Designing a Minibinder Against a CgmR-like TetR Protein

How can a small protein hold on to a helical surface where greasy side chains are mixed in among arginines? Nonpolar patches need close-fitting cover, while the charges beside them need a polar partner or access to water. That is the problem posed here by a TetR transcriptional regulator CgmR-like C-terminal domain-containing protein from Stenotrophomonas. All structures and binding outcomes below are computed predictions, not laboratory measurements.

Target sequence, possibly one domain of the protein: MSRPFPLLSTTEPANVPALASALTEFDRAVQALIAQDPDAYGRFSRAYVTAIFRACLLPPEPGAGTPRGRPDPEVAQALKQWIQAQLQLHPGEGDDHRLTAARRAAHGFWLQSMACPIDGDGQPRAARLLEGLLALTRPL

Starting binder sequence: MRSLFDDERPSLDPLAEVVRRHGVDPRELARLLYRYIVFYYGIDRAAADRAFRVELRELRRRVRRR

The 66-residue binder begins with its first helix lying along the target's Arg98, Ala101, Gly132 and Leu136, and its second across the target's His107, Gly108, Phe109 and Leu111. Every mutation is made in the binder, and each step is compared with the running best, initially the starting design.

Problem 1. What happens when V18E in the first helix is combined with R35V in the second?

Solution. Predicted binding is reduced. The binder's Val18 covers the target's Gly132 and Leu136, whereas glutamate leaves Gly132 and forms a salt bridge with Arg98. Valine at 35 keeps the target's Leu111 but trades Gln112 for Gly108. The binder also shifts, pulling its Pro10 and Pro14 off their original partners. The new salt bridge apparently cannot compensate, though neither mutation can be blamed alone.

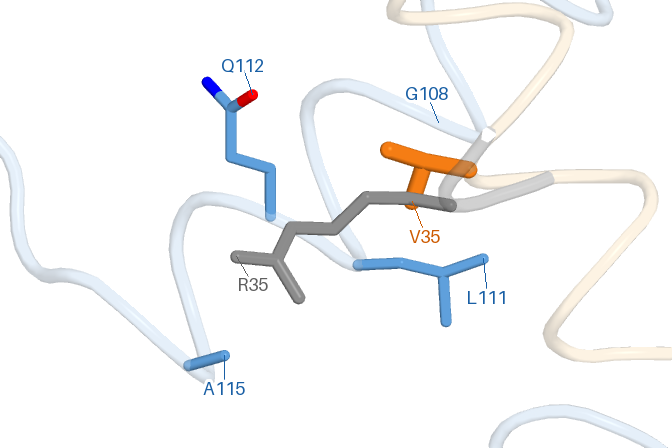
R35V near the target's Gly108, Leu111 and Gln112, with the old side chain gray, the new one orange and target residues blue. Throughout, dashed lines are the polar contacts of just the one model drawn; the text follows the consensus of the predictions, so the two can differ.

Problem 2. How does the second helix respond to R35Q with Y36W?

Solution. Predicted binding is essentially unchanged, and the starting design stays. Glutamine at 35 touches the target's Gly108 and Leu111 instead of Leu111 and Gln112. Tryptophan at 36 rests against the target's Arg104 and His107 as tyrosine does, but lacks its hydrogen bond to Arg104. An aromatic face may matter more here than the hydroxyl.

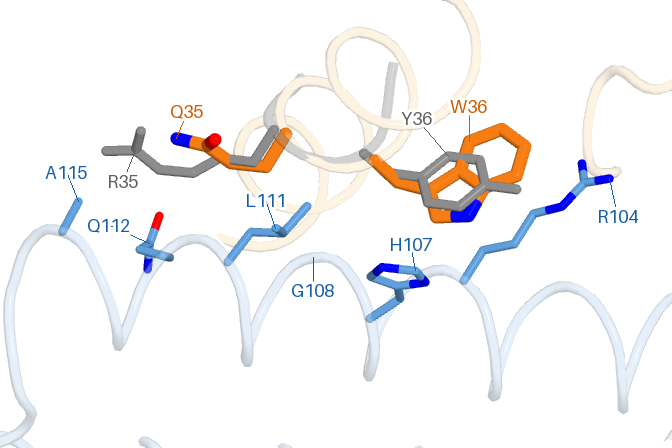
Y36W and R35Q beside the target's Arg104, His107, Leu111 and Gln112.

Problem 3. What does G23N do in the loop between these helices?

Solution. Computed binding stays about level. The binder's Gly23 only grazes the target's Arg128, while asparagine makes a backbone hydrogen bond to it. Elsewhere, the binder's Leu32 loses the target's Leu129. The exchange brings no net benefit, so glycine remains.

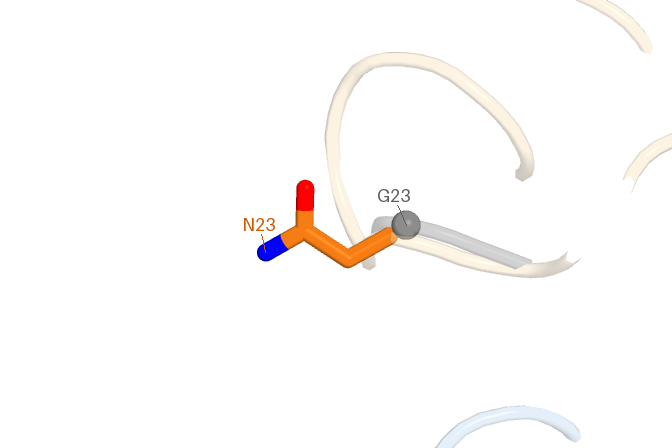
G23N, with no target residue near enough to be drawn.

Problem 4. What about a negative charge at the same position, G23D?

Solution. Again, predicted affinity hardly moves. Aspartate makes the same backbone hydrogen bond to the target's Arg128, and the binder's Leu32 again loses Leu129. No salt bridge appears, which suggests that being near an arginine is not enough to make an acid useful.

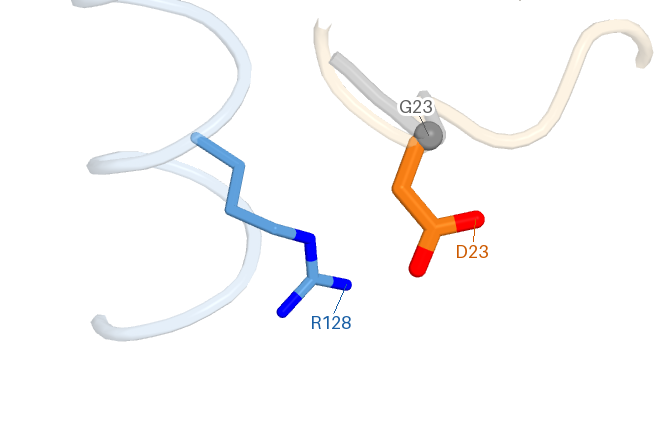
G23D beside the target's Arg128.

Problem 5. What follows from L15Y in the first helix?

Solution. The modelled interaction gets stronger. Like leucine, tyrosine lies against the target's Ala101, and it adds a hydrogen bond to that residue's backbone. This plausibly outweighs the loss of the binder's Leu32 contact with Leu129 and its Tyr36 hydrogen bond to Arg104. L15Y enters the running best.

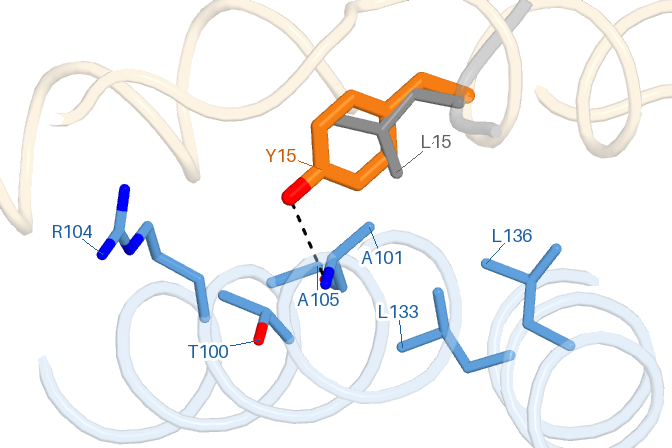
L15Y among the target's Ala101, Arg104, Ala105 and Leu136.

Problem 6. How does the design fare with E8L in the first helix and F39H in the second?

Solution. Predicted binding is improved, and both mutations are carried forward. Position 8 keeps its hydrogen bond to the target's Arg104, which uses the binder's backbone and so needs no acidic side chain. Histidine at 39 retains the target's Ala76 and Leu111 but gives up Pro71. Meanwhile, the binder's Pro10 gains Ala101 and its Pro14 gains His97. Better seating of the first helix may explain the gain, but the credit cannot be divided between the mutations.

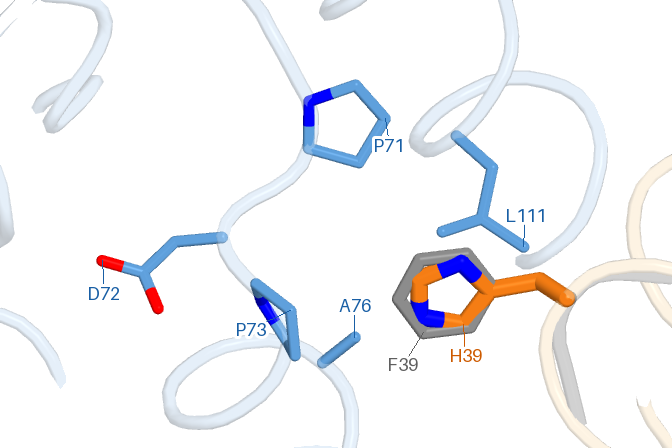
F39H near the target's Pro71, Ala76 and Leu111.

Problem 7. What is the effect of P10G in the first helix?

Solution. Computed binding goes down, so proline stays. The binder's Pro10 sits against the target's Ala101 and Arg104, whereas glycine merely brushes Arg104. The binder's Pro14 also loses His97. Removing the ring probably costs both contact surface and backbone stiffness.

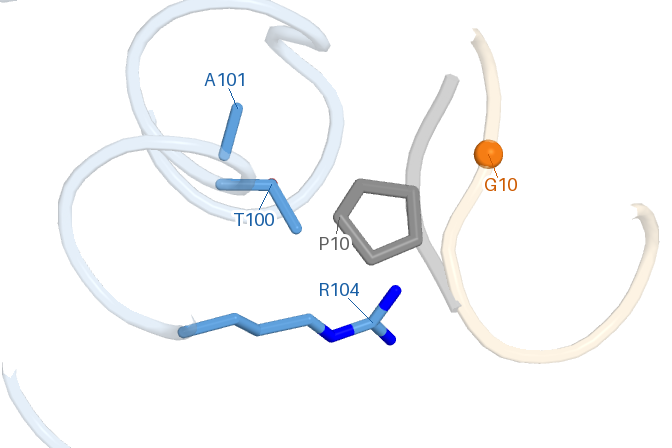
P10G opposite the target's Thr100, Ala101 and Arg104.

Problem 8. Does Y40H in the second helix make a difference?

Solution. Predicted affinity is about the same, and the mutation is not kept. The binder's Tyr40 touches the target's Ala76, Lys80 and His107, hydrogen bonding to His107 and the Ala76 backbone. Histidine keeps only Lys80. The first helix also resettles: its Asp7 replaces Leu8 as backbone partner to Arg104, Pro10 leaves Ala101 and Arg104 for His97, and Ser11 meets Ala101. Either this compensates or the tyrosine's extra contacts are worth little.

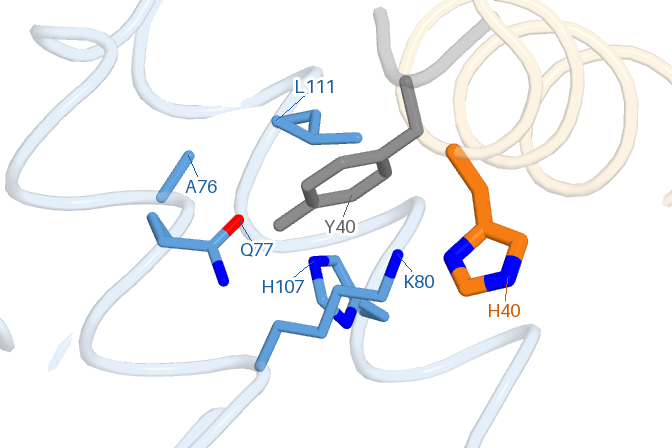
Y40H near the target's Ala76, Lys80 and His107.

Problem 9. What comes of E17A in the first helix?

Solution. The modelled interaction gets weaker, and glutamate is retained. The binder's Glu17 forms a salt bridge with the target's Arg98, while alanine makes no lasting contact. The binder's Leu8 and Pro10 rearrange too, but much as they do in step 8 without penalty. The missing charge pair is therefore the likelier cause.

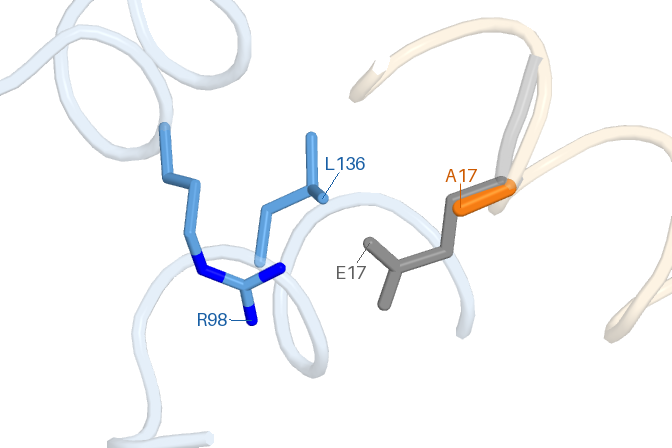
E17A near the target's Arg98 and Leu136.

Problem 10. Where does P10E leave the design?

Solution. Predicted binding is roughly unchanged, so the running best stands. Glutamate gives up proline's contacts with the target's Ala101 and Arg104, but leans on His97 and hydrogen bonds to it. The binder's Leu29 gains Leu129, while its Leu8 loses the bond to Arg104. Taken with step 7, this suggests that position 10 needs a side chain that engages the target, though not necessarily proline.

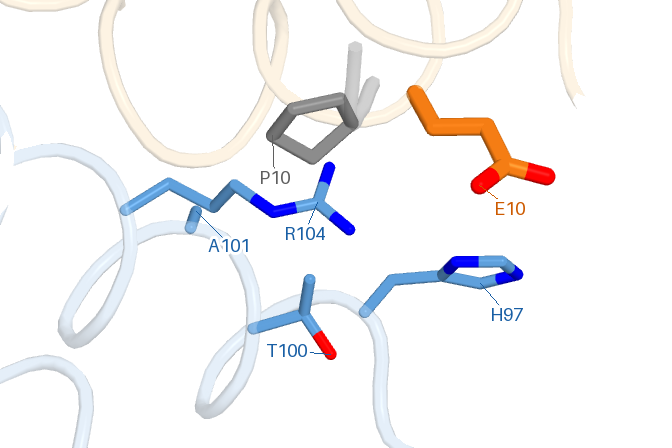
P10E beside the target's His97, Ala101 and Arg104.

Problem 11. What results from E17R in the first helix together with E28T in the second?

Solution. Predicted affinity decreases sharply. Arginine at 17 loses the salt bridge, finds no stable partner and brings a positive charge near the target's Arg98. Position 28 is marginal either way: glutamate skims the target's Arg125 and Leu129, threonine only Leu129. The binder's Leu8 and Pro10 also lose their hold on Arg104. Charge reversal at 17 fits step 9 as an explanation, although E28T may contribute.

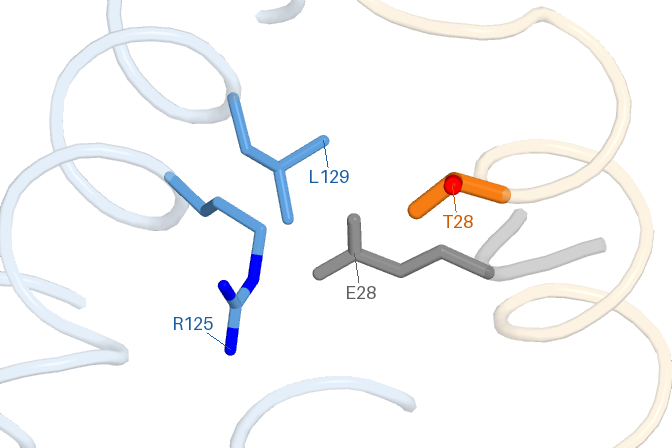
E28T near the target's Arg125 and Leu129.

Problem 12. How does P14R in the first helix turn out?

Solution. Computed binding goes down steeply. The binder's Pro14 nestles among the target's His97, Arg98, Ala101 and Leu136, and arginine holds none of them. The binder's Tyr15 picks up Arg98 and Leu136, but its Leu8 and Pro10 lose their contacts. A long, positive side chain seems ill suited to a partly nonpolar spot already bordered by arginine.

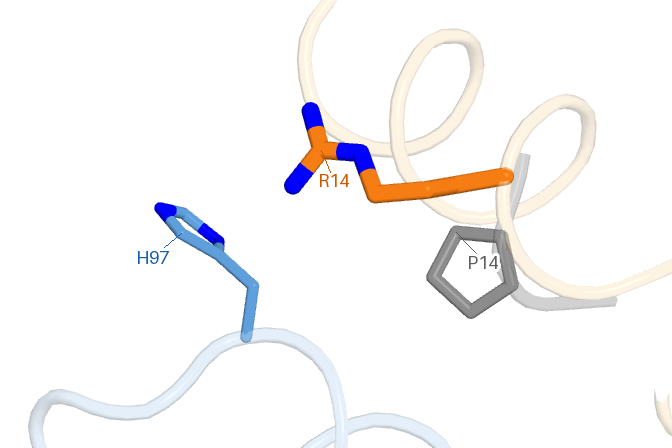
P14R near the target's His97, with the old binder laid onto the new pose.

Problem 13. What happens with Y15L, which restores the starting residue?

Solution. Predicted affinity increases, and this becomes the running best. Leucine keeps the target's Ala101 but drops tyrosine's contact with Ala105 and its hydrogen bond to the Ala101 backbone. The binder's Asp7 takes over the backbone bond to Arg104, Leu8 lies against that arginine, and Pro10 moves to His97. These contacts do not clearly explain the gain. Since tyrosine is favored in step 5, the preference here may depend on E8L and F39H, which have arrived since.

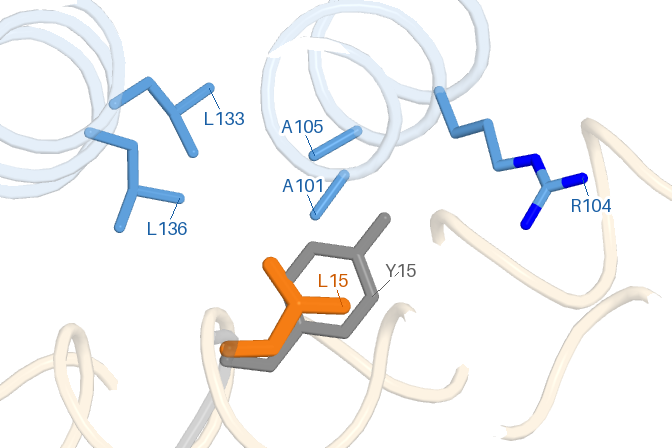
Y15L among the target's Ala101, Arg104, Ala105 and Leu136.

Problem 14. What do F5L in the first helix and R31E in the second do together?

Solution. The modelled interaction is about as strong as before, and neither is adopted. Position 5 has no persistent target contact with either side chain. The binder's Arg31 only just reaches the target's Gln112, and glutamate loses even that, while the binder's Leu32 gains Ala105. Both positions appear peripheral, which would explain why a charge reversal is tolerated here.

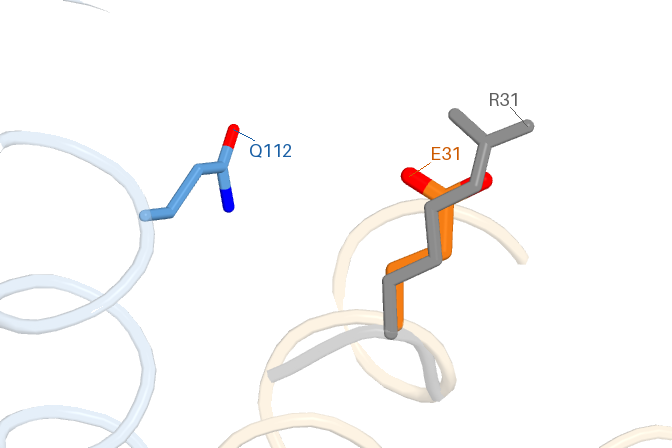
R31E near the target's Gln112.

Problem 15. How does H22Q in the first helix compare?

Solution. Computed binding shows no clear change, so histidine stays. Glutamine preserves the contacts with the target's Glu131 and Gly132 and adds Arg128. Elsewhere, the binder's Leu8 loses Arg104 and its Leu32 loses Leu129. Either medium-sized polar side chain seems to suit this charged edge.

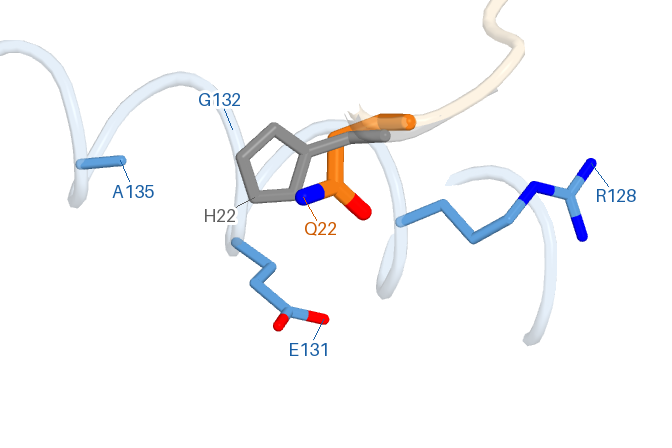
H22Q beside the target's Arg128, Glu131 and Gly132.

Problem 16. What is the outcome of L8W with P14F, both in the first helix?

Solution. Predicted binding is greatly reduced. Tryptophan at 8 still touches the target's Arg104. Phenylalanine at 14 keeps Arg98 and Leu136 but trades Ala101 for His97. The binder's Ser11 loses its hydrogen bond to Arg104, and its Leu32 and Arg35 lose Leu129 and Leu111, although its Tyr40 gains Ala76 and His107. Added bulk may unseat the binder. Step 12 casts suspicion on position 14, but L8W is not cleared.

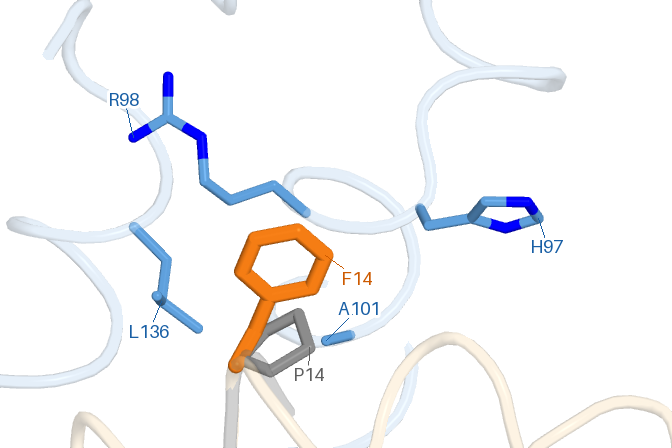
P14F among the target's His97, Arg98, Ala101 and Leu136.

Problem 17. What does L32K do in the second helix?

Solution. The modelled interaction gets much weaker. The binder's Leu32 covers the target's Gly108, Phe109, Gln112 and Leu129. Lysine loses Leu129, keeps the rest and hydrogen bonds to Gln112. The binder's Ser11 bond to Arg104 and its Arg35 contact with Leu111 also disappear. Because Leu129 is lost without penalty in other steps, the likelier cost is pulling a charge out of water onto a largely nonpolar patch.

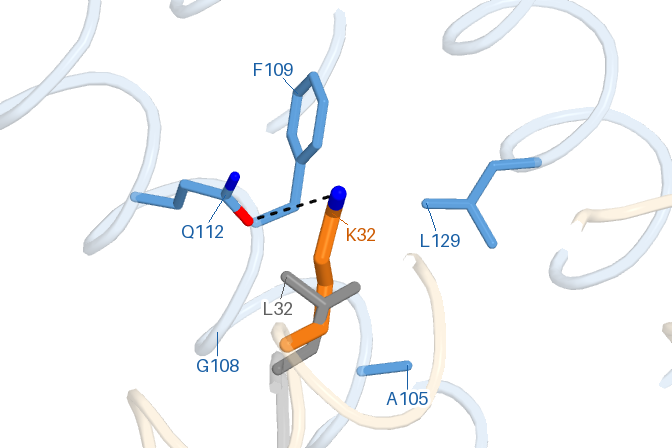
L32K against the target's Gly108, Phe109, Gln112 and Leu129.

Problem 18. What about S11W in the first helix?

Solution. Predicted affinity decreases, and serine stays. The binder's Ser11 touches the target's Ala101 and hydrogen bonds to Arg104. Tryptophan spreads across Thr100, Ala101 and Arg104 without that bond, and the binder's Asp7 and Leu8 lose Arg104 as well. New hydrogen bonds from its Tyr36 and Tyr40 do not make up the difference. The large ring probably disrupts the arrangement around the arginine.

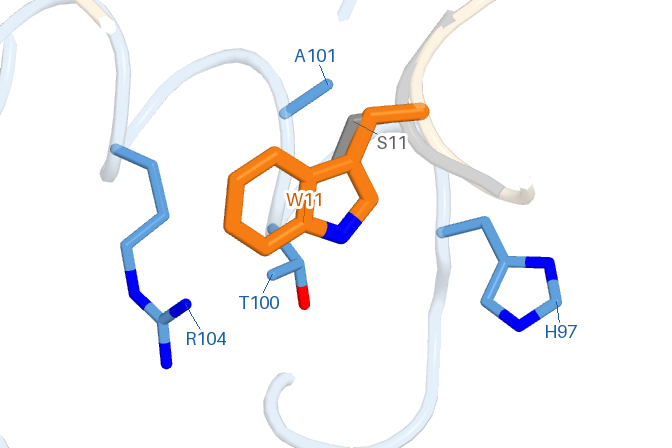
S11W beside the target's Thr100, Ala101 and Arg104.

Problem 19. How does V24L in the loop fare alongside L32W in the second helix?

Solution. Computed binding goes down by a wide margin. Leucine at 24 keeps the target's Leu129 and adds Arg128, while tryptophan at 32 touches the same residues as leucine. The binder's His22 and Arg35 even gain hydrogen bonds to Arg128 and Gln112. The contacts do not account for the drop. Crowding around Leu129 is possible, but neither mutation is isolated.

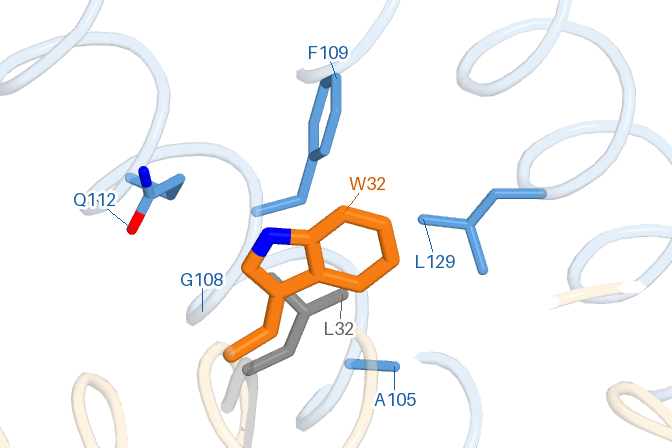
L32W against the target's Gly108, Phe109, Gln112 and Leu129.

The overall best is the design from step 13. It differs from the start only by E8L and F39H, yet its predicted binding is greatly improved, and its interface is modelled with confidence.

Final binder sequence: MRSLFDDLRPSLDPLAEVVRRHGVDPRELARLLYRYIVHYYGIDRAAADRAFRVELRELRRRVRRR

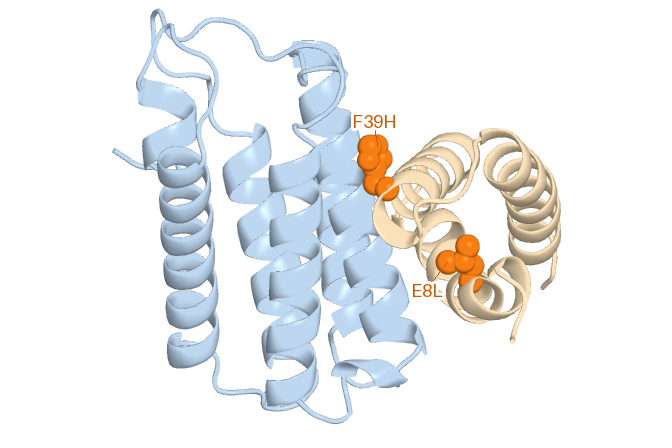
The final complex, with the target pale blue, the binder pale orange and the side chains that differ from the start as orange spheres.

The predictions favor compact nonpolar side chains at the heart of this interface: the binder's Pro14 against the target's Arg98, Ala101 and Leu136, its Val18 over Gly132 and Leu136, and its Leu32 over Gly108, Phe109 and Leu129. They also favor an acid at binder position 17 to pair with Arg98, and a small polar residue at 11 that joins the Asp7 backbone and Leu8 around the target's Arg104. Leu8 and His39 are favored as a pair, and alongside them leucine is preferred to tyrosine at 15.

Position 10 accepts proline or glutamate, position 36 has an aromatic ring in both versions tried, and positions 5, 22, 23, 31 and 40 tolerate the changes made. The predictions argue against glycine at 10, removing the acid at 17, positive charge at 14 or 32, and tryptophan at 11. Large rings at 14 and 32 are also suspect, though they are tried only with other mutations. On this target, the models favor close fit and well-placed charge over simply adding contacts.